User: How can a small helical binder cover a greasy patch of protein while also satisfying the charged and polar groups around its rim? The target is DNA distortion polypeptide 3 from Enterobacteriaceae.

Target sequence: MKYLVKEFINEKYSKAVNILKDNLKEHYHVFYGVRLSEILFPTSEYGTDAFFKEFELINSVILPLVIFDFIDRKPIMVIGFEEVPGIDSLIDSGMEVVLLGKVRISGEILLG

Starting minibinder, 65 residues: SLQETKARYAAAKANHKALVDKYRAIEDRIENGDGDLRELKRELMRTEAQVYQALLVVVEVFIQL

Co-folded model of the target and the binder:
Amino acid sequence: MKYLVKEFINEKYSKAVNILKDNLKEHYHVFYGVRLSEILFPTSEYGTDAFFKEFELINSVILPLVIFDFIDRKPIMVIGFEEVPGIDSLIDSGMEVVLLGKVRISGEILLG
Amino acid sequence: SLQETKARYAAAKANHKALVDKYRAIEDRIENGDGDLRELKRELMRTEAQVYQALLVVVEVFIQL
Repeated sequence: MKYLVKEFINEKYSKAVNILKDNLKEHYHVFYGVRLSEILFPTSEYGTDAFFKEFELINSVILPLVIFDFIDRKPIMVIGFEEVPGIDSLIDSGMEVVLLGKVRISGEILLG
Repeated sequence: SLQETKARYAAAKANHKALVDKYRAIEDRIENGDGDLRELKRELMRTEAQVYQALLVVVEVFIQL
């Protein structure tokens, strides 16, 4: 086999996804690992050097959690721990960003 | 009102932050051996659950904005 299956999402994000999924209305969907270029688009003129530079920047960023409203078909919030890559672009675009802080939620035996 | 909902959102975010800080403080005590380890691990788990519940409140209140 030429490829290996990797662990896609860590425990702290999977717990956040589960709680949100189990408690939000059905039309809210939580995605993990969406590229920033899937939810933002440069405002510079298409085909200019500025446009391509801006697109390359947002296309290089993979987001943690994004909450989508499937009635409006738009993202409404980005959730990350300590840092969210692309946070300045998100805020400048009017996107709500929530940082969970430095929570160390480990798969290690904390239950003793 | 919108102003009341904005205040609830700020309060929800502040509560979540406070719980994250509490979680981190318990972790530090465990790492430093400062206290009863079994009791600290139980409190860590309780605080973790509270952090995730507080996150849910932040999201639910934001949706009302």

Reply: It needs nonpolar side chains that fit the patch, and polar partners for groups that lose contact with water. All structures and outcomes here come from computation, so they are plausible forecasts that no measurement has confirmed.

In the starting binder, helix 2 lays L55 against target I79 and L100, V59 against target L20, L24 and I67, and F62 against target I76, M77 and E96. Its E48 forms a salt bridge with target K15. From helix 1, Y9 and K13 both engage target E96.

User: With that as the working design, what does E27→S/L44→Y/E48→R do?

Reply: Predicted binding is greatly reduced, and the candidate has no reliable placement on the target. Binder E27 and L44 make no lasting contacts, whereas E48 pairs with target K15. Arginine could turn that attraction into repulsion, though three simultaneous substitutions leave the cause open.

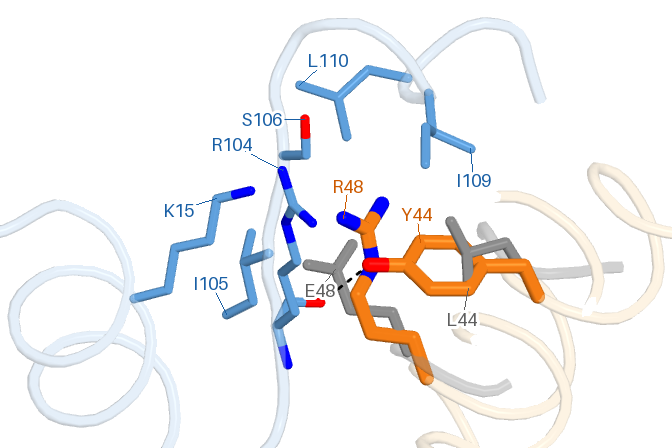
E48→R and L44→Y near target K15, R104 and I109, with old side chains gray, new ones orange and target residues blue. The close-ups each come from a single predicted structure, whose polar contacts are dashed; a bond that most other predictions lack is treated as absent in the text.

User: What about E48→Y alone?

Reply: This candidate is expected to be a much weaker binder. Tyrosine cannot form the salt bridge with target K15, and no convincing complex emerges. This single substitution shows that position 48 matters, perhaps through glutamate's charge, its slimmer shape or both.

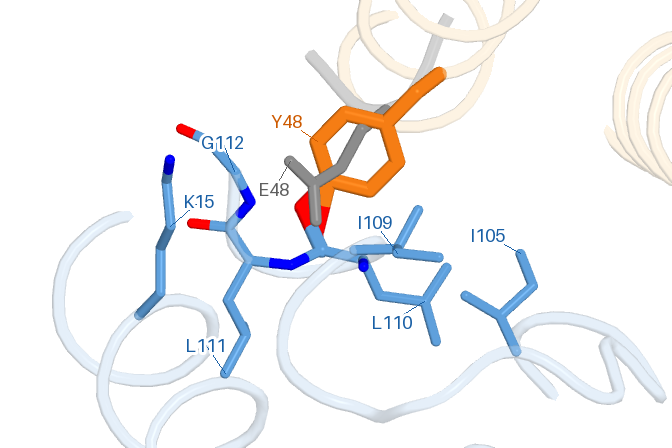
E48→Y beside target K15, I105 and I109.

User: How does L44→I/E48→K/F62→L fare?

Reply: Predicted binding is sharply reduced, leaving the binder's position uncertain. Lysine reverses the charge facing target K15, while leucine replaces the ring that covers target I76 and M77. Either could contribute.

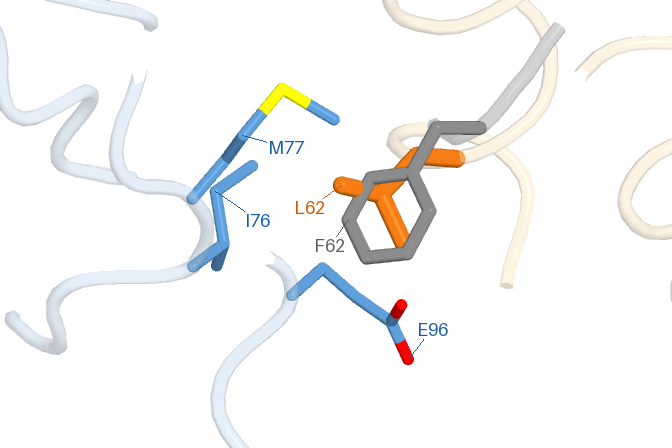
F62→L with target I76, M77 and E96.

User: And K41→R/V58→I/F62→W?

Reply: A much weaker binder is expected, with no dependable bound structure. Binder K41 has no regular partner, but V58 rests on target V98 and F62 on target I76 and M77. Both contacting side chains grow, so crowding is a possible explanation even though their chemistry changes little.

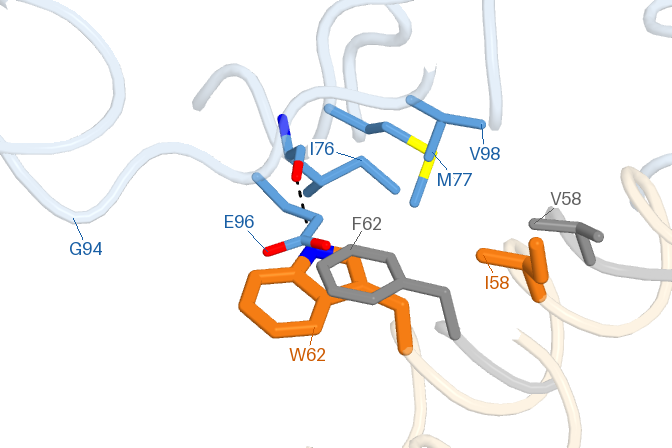
F62→W and V58→I near target I76, M77 and V98.

User: What happens with V20→F/V51→I/V59→L?

Reply: Predicted binding is greatly reduced. In the working design, V20 touches target G101, V51 has no steady partner, and V59 sits among target L20, L24 and I67. All three grow and may no longer fit, but the candidate's placement is too uncertain to locate a clash.

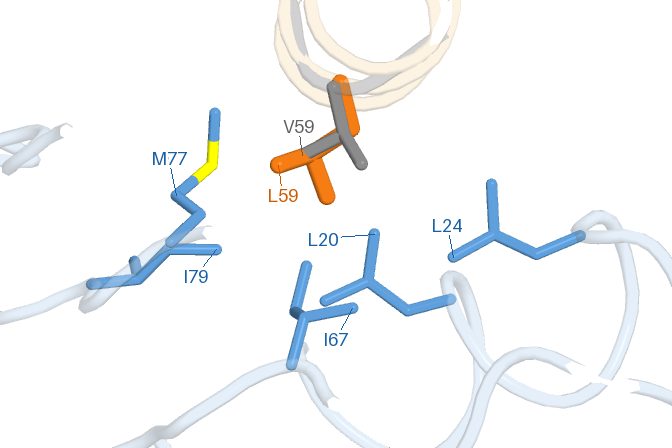
V59→L, overlaid on the earlier design's pose, among target L20, L24 and I67.

User: What does Q53→H/L55→Y/I63→V give?

Reply: It is expected to be a far weaker binder, without a clear docking arrangement. Binder Q53 only grazes target I19, but L55 lies on target I79 and L100, and I63 on target Y28. Tyrosine may push a bulky ring and hydroxyl into a nonpolar area, while valine shortens the reach of position 63.

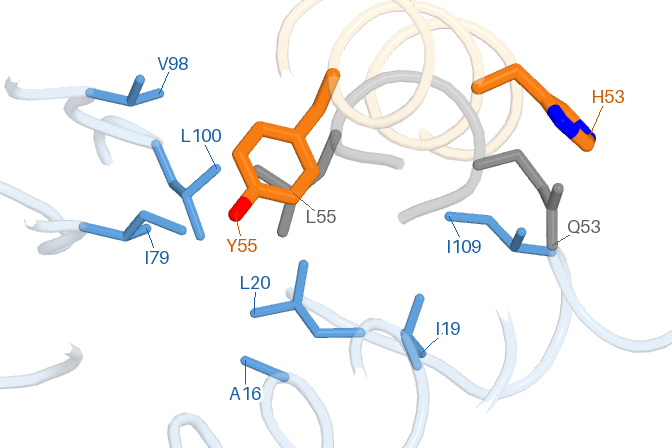
L55→Y and Q53→H near target I19, I79 and L100.

User: How about R24→M/E60→D/F62→L?

Reply: Predicted binding is reduced, and the binder shifts. Its L62 keeps phenylalanine's neighbours, M24 meets target K102, and D60 loses glutamate's faint touch on target N23 and L24. Binder E48 trades target K15 for target R104 and S106, and V51 gains target V103, but H16 and V20 leave target L100 and G101. The gains apparently fail to offset the losses.

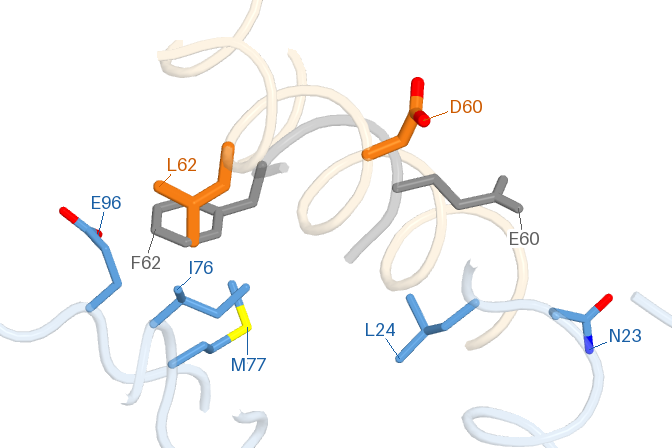
F62→L and E60→D with target N23, L24, I76 and M77.

User: What is the result of Y9→N/E48→H/Y52→G?

Reply: The candidate is expected to be a much weaker binder and cannot be placed reliably. Three polar links are at stake: binder Y9 to target E96, binder E48 to target K15, and binder Y52 to the backbone of target K12. Glycine also removes the side chain covering target A16 and I19, and tends to destabilize helices.

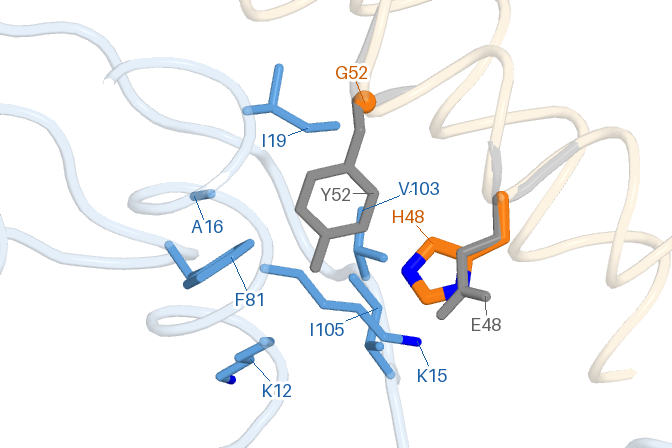
Y52→G and E48→H, overlaid on the earlier design's pose, near target K12, K15 and I19.

User: And Y52→L/L56→V/E60→K?

Reply: Predicted binding is improved, and this becomes the working design. Binder L52 gives up the hydrogen bond to target K12 but still covers target A16 and I19, while V56 retains target I19 and N23. Where E60 only brushes the surface, K60 hydrogen-bonds to the backbone of target N23. Binder L55 also gains target L20, and I63 gains target I76. Smaller side chains may let the helix settle closer, but the credit belongs to the set.

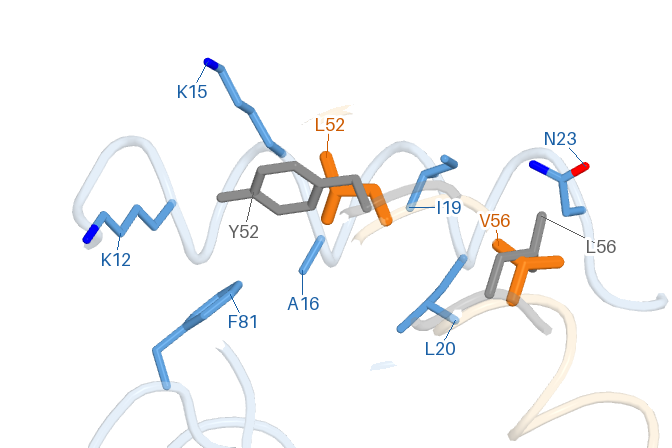
Y52→L and L56→V beside target A16, I19 and N23.

User: From there, what does E48→Q/K60→N/F62→L do?

Reply: Predicted binding is greatly reduced, with no trustworthy complex to inspect. Glutamine removes the charge paired with target K15, asparagine may be too short to reach target N23, and leucine offers target I76 and M77 less surface. Their effects cannot be separated.

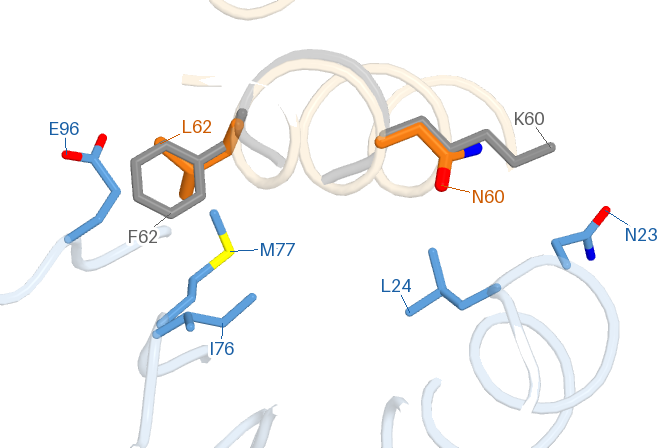
F62→L and K60→N, overlaid on the earlier design's pose, with target N23, I76 and M77.

User: What about E27→D?

Reply: Predicted binding is essentially unchanged, so the working design keeps E27. That glutamate now forms a salt bridge with target K12, which the shorter aspartate loses. The pair seems to contribute little, as is common when water competes for surface charges.

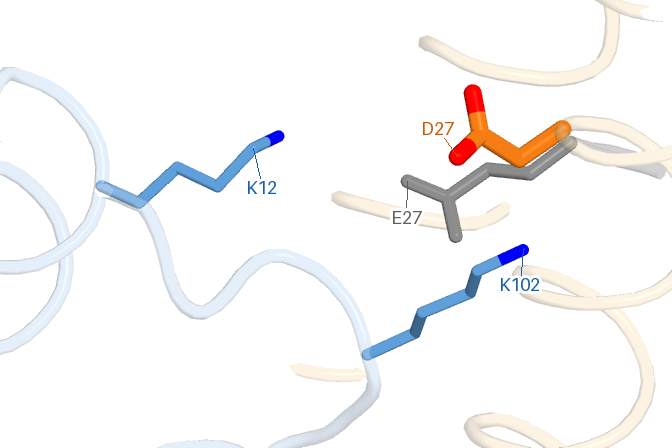
E27→D near target K12 and K102.

User: How does H16→L fare?

Reply: This is expected to be a stronger binder, and L16 is carried forward. Both side chains lie against target L100, but leucine probably suits that nonpolar neighbour better, having no polar ring to strip of water. The gain comes despite binder V20 losing its contact with target G101.

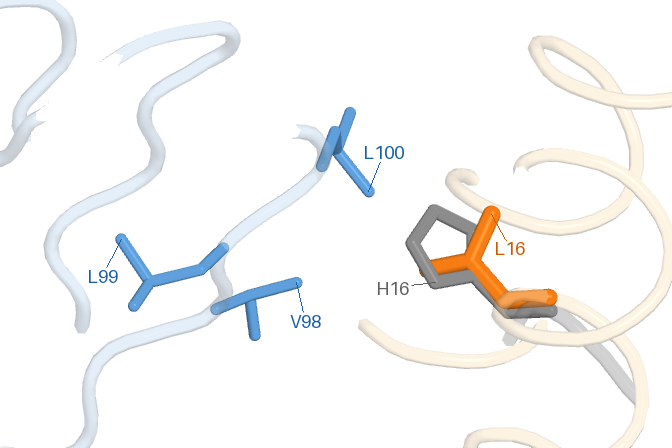
H16→L beside target V98, L99 and L100.

User: What happens with V20→I/K60→E/F62→L?

Reply: Predicted binding is sharply reduced. Glutamate cannot donate lysine's hydrogen bond to the backbone of target N23, and as the binder shifts, its V59 exchanges target L20 for M77. Binder L62 keeps the same partners, I20 adds target V103, and Y23 bonds to the backbone of target R104, evidently without compensating.

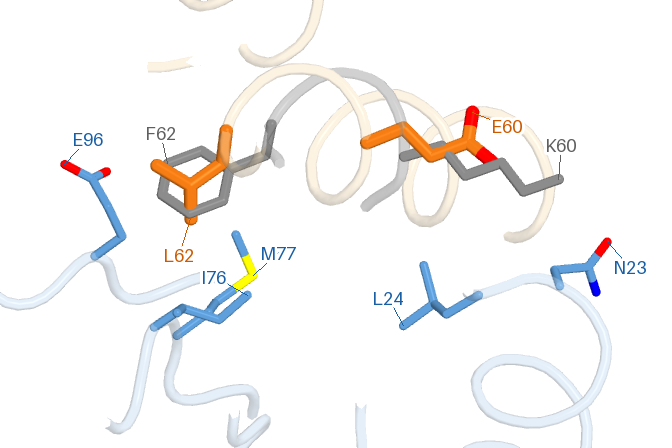
F62→L and K60→E with target N23, L24, I76 and M77.

User: And L52→Y/V56→H/F62→R?

Reply: A far weaker binder is expected, and its bound position is unresolved. Two larger rings replace side chains resting on target I19, and arginine brings a charge to where F62 covers target I76 and M77. Crowding and charge burial are both plausible costs, even with target E96 nearby.

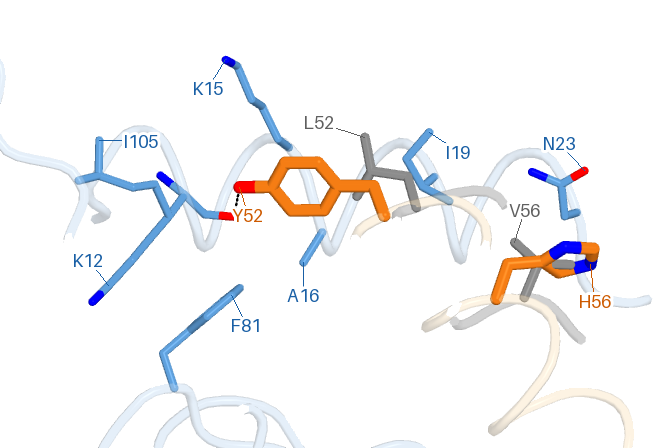
L52→Y and V56→H near target K15, I19 and N23.

User: What does R24→E/A49→L/V58→N give?

Reply: Predicted binding is improved, and all three substitutions enter the working design. Binder R24 bonds to target F81 and E82 but sits near the like charge of target K12. E24 instead lies against target K102 and hydrogen-bonds to its backbone. Binder L49 just reaches target I109, and N58, like the valine it replaces, makes only glancing contact.

The binder also moves, with V20 meeting target V103 and Y23 engaging target K102 and R104. Its E48 loses the salt bridge with target K15, and L52 leaves target K15 and A16. A closer hold on the target loop around K102 may explain the gain, though no substitution is isolated.

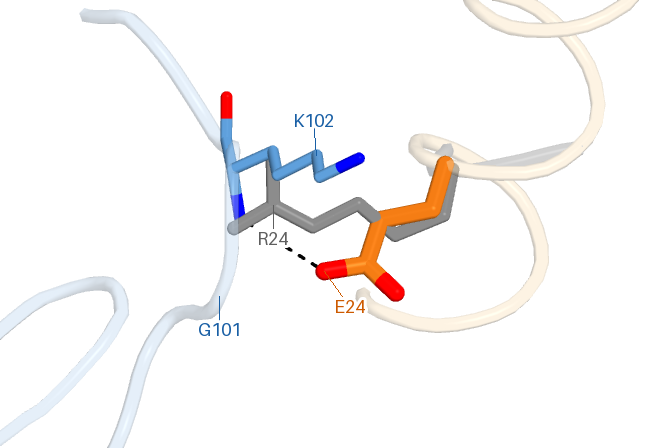
R24→E near target G101 and K102, with the old binder overlaid on the new pose.

User: How about V20→I/L52→Y/V59→A?

Reply: This candidate is expected to be a weaker binder. Its I20 keeps the same partners and Y52 adds target L100 and V103, but A59 scarcely reaches target L24 and I67, and L16 loses target L100. Extra contact at position 52 may not repay an underfilled hydrophobic site at 59.

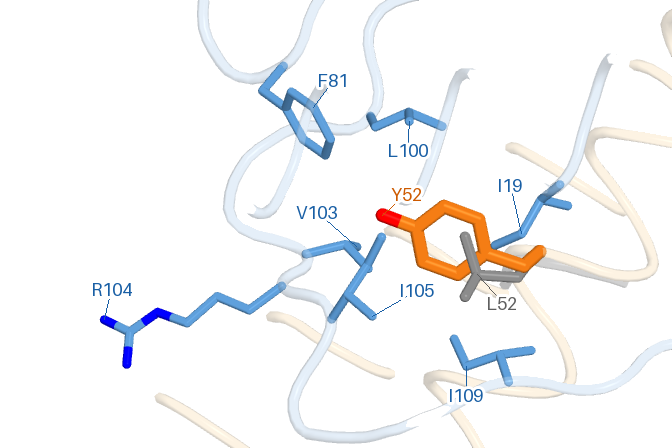
L52→Y among target I19, L100, V103, I105 and I109.

User: What is the effect of Y23→I/E27→A/K60→M?

Reply: Predicted binding is reduced. Binder I23 still touches target K102 and V103 but cannot bond to the backbone of target R104, and M60 loses the bond to target N23. A27 gives up only faint contacts. Binder E24 and E48 also lose backbone bonds to target K102 and S106, although E48 gains one to target R104. A thinner hydrogen-bond network is the likely cost.

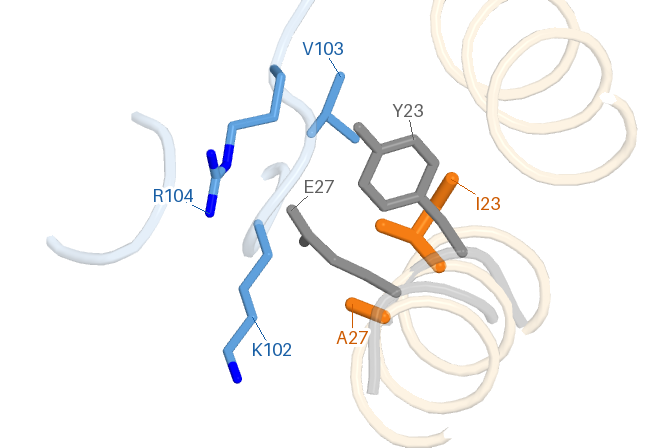
Y23→I and E27→A beside target K102, V103 and R104.

User: And V56→F alone?

Reply: A weaker binder is expected. Valine touches target N23, and phenylalanine adds target I19, L20 and L111. However, binder L52 loses target I19, and K60 loses its bond to target N23. The ring seems to gain its contacts at its neighbours' expense.

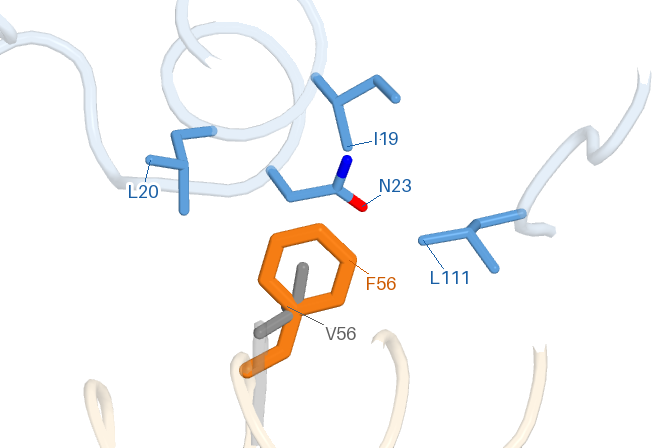
V56→F among target I19, L20, N23 and L111.

User: What does Y9→G/L52→Y/V56→E do?

Reply: Predicted binding is greatly reduced. Glycine removes binder Y9's packing and hydrogen bond with target E96. Binder Y52 keeps target I19 and I105 but loses I109, while E56 still touches target N23 and K60 no longer bonds there. Binder L49 gains target L111, which apparently cannot make up for the lost polar links and a possibly looser helix.

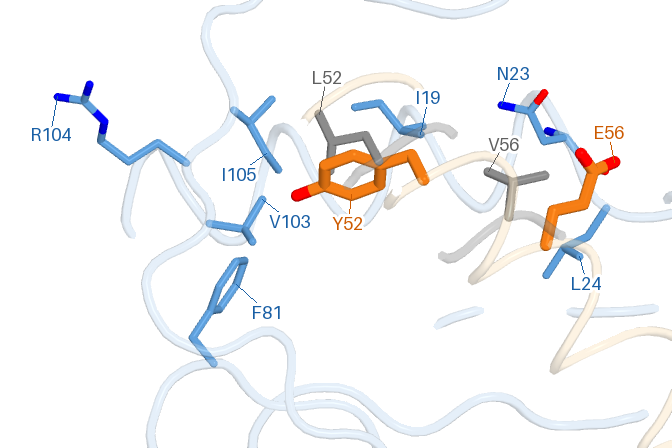
L52→Y and V56→E near target I19, N23 and I105.

User: Which design comes out best overall?

Reply: The working design, carrying H16→L/R24→E/A49→L/Y52→L/L56→V/V58→N/E60→K, is expected to be a much stronger binder than the start.

Its sequence: SLQETKARYAAAKANLKALVDKYEAIEDRIENGDGDLRELKRELMRTELQVLQALVVNVKVFIQL

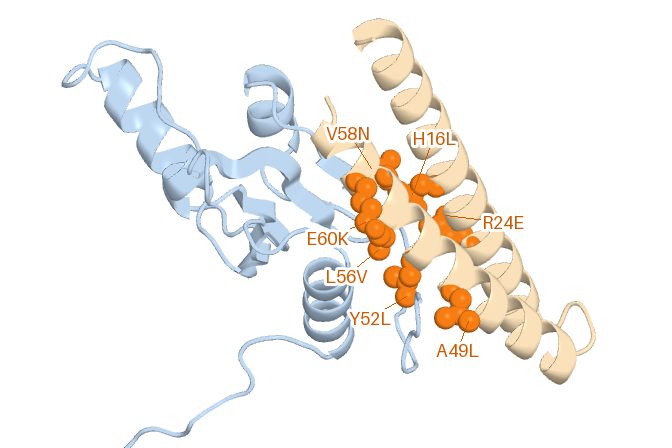
The whole final complex, with the target pale blue, the binder pale orange and side chains that differ from the start as orange spheres.

User: So what does this target want from a binder?

Reply: The predictions favor a nonpolar centre built from moderately sized side chains. Binder L16, V20 and L55 gather around target L100, L52 meets target I19, I105 and I109, and V59 fits against target L24 and I67. Binder F62 and I63 cover target Y28, I76 and M77 between them. Single substitutions support leucine over histidine at 16 and valine over phenylalanine at 56. Every candidate replacing F62 has reduced predicted binding, though always alongside other substitutions.

Around that centre, they favor polar groups that reach the target's backbone: binder Y23 to target R104, E24 to target K102, E48 to target S106, and K60 to target N23. Binder Y9 and K13 hold target E96. Glutamate is preferred over every alternative tried at 48, although those comparisons all start from its earlier pairing with target K15.

The predictions argue against removing that glutamate, crowding the centre with larger rings, or putting glycine at contacting helix positions. With less certainty, they also disfavor resizing V59 or giving up K60. An added contact appears useful only when the surrounding packing and hydrogen bonds are kept or adequately replaced.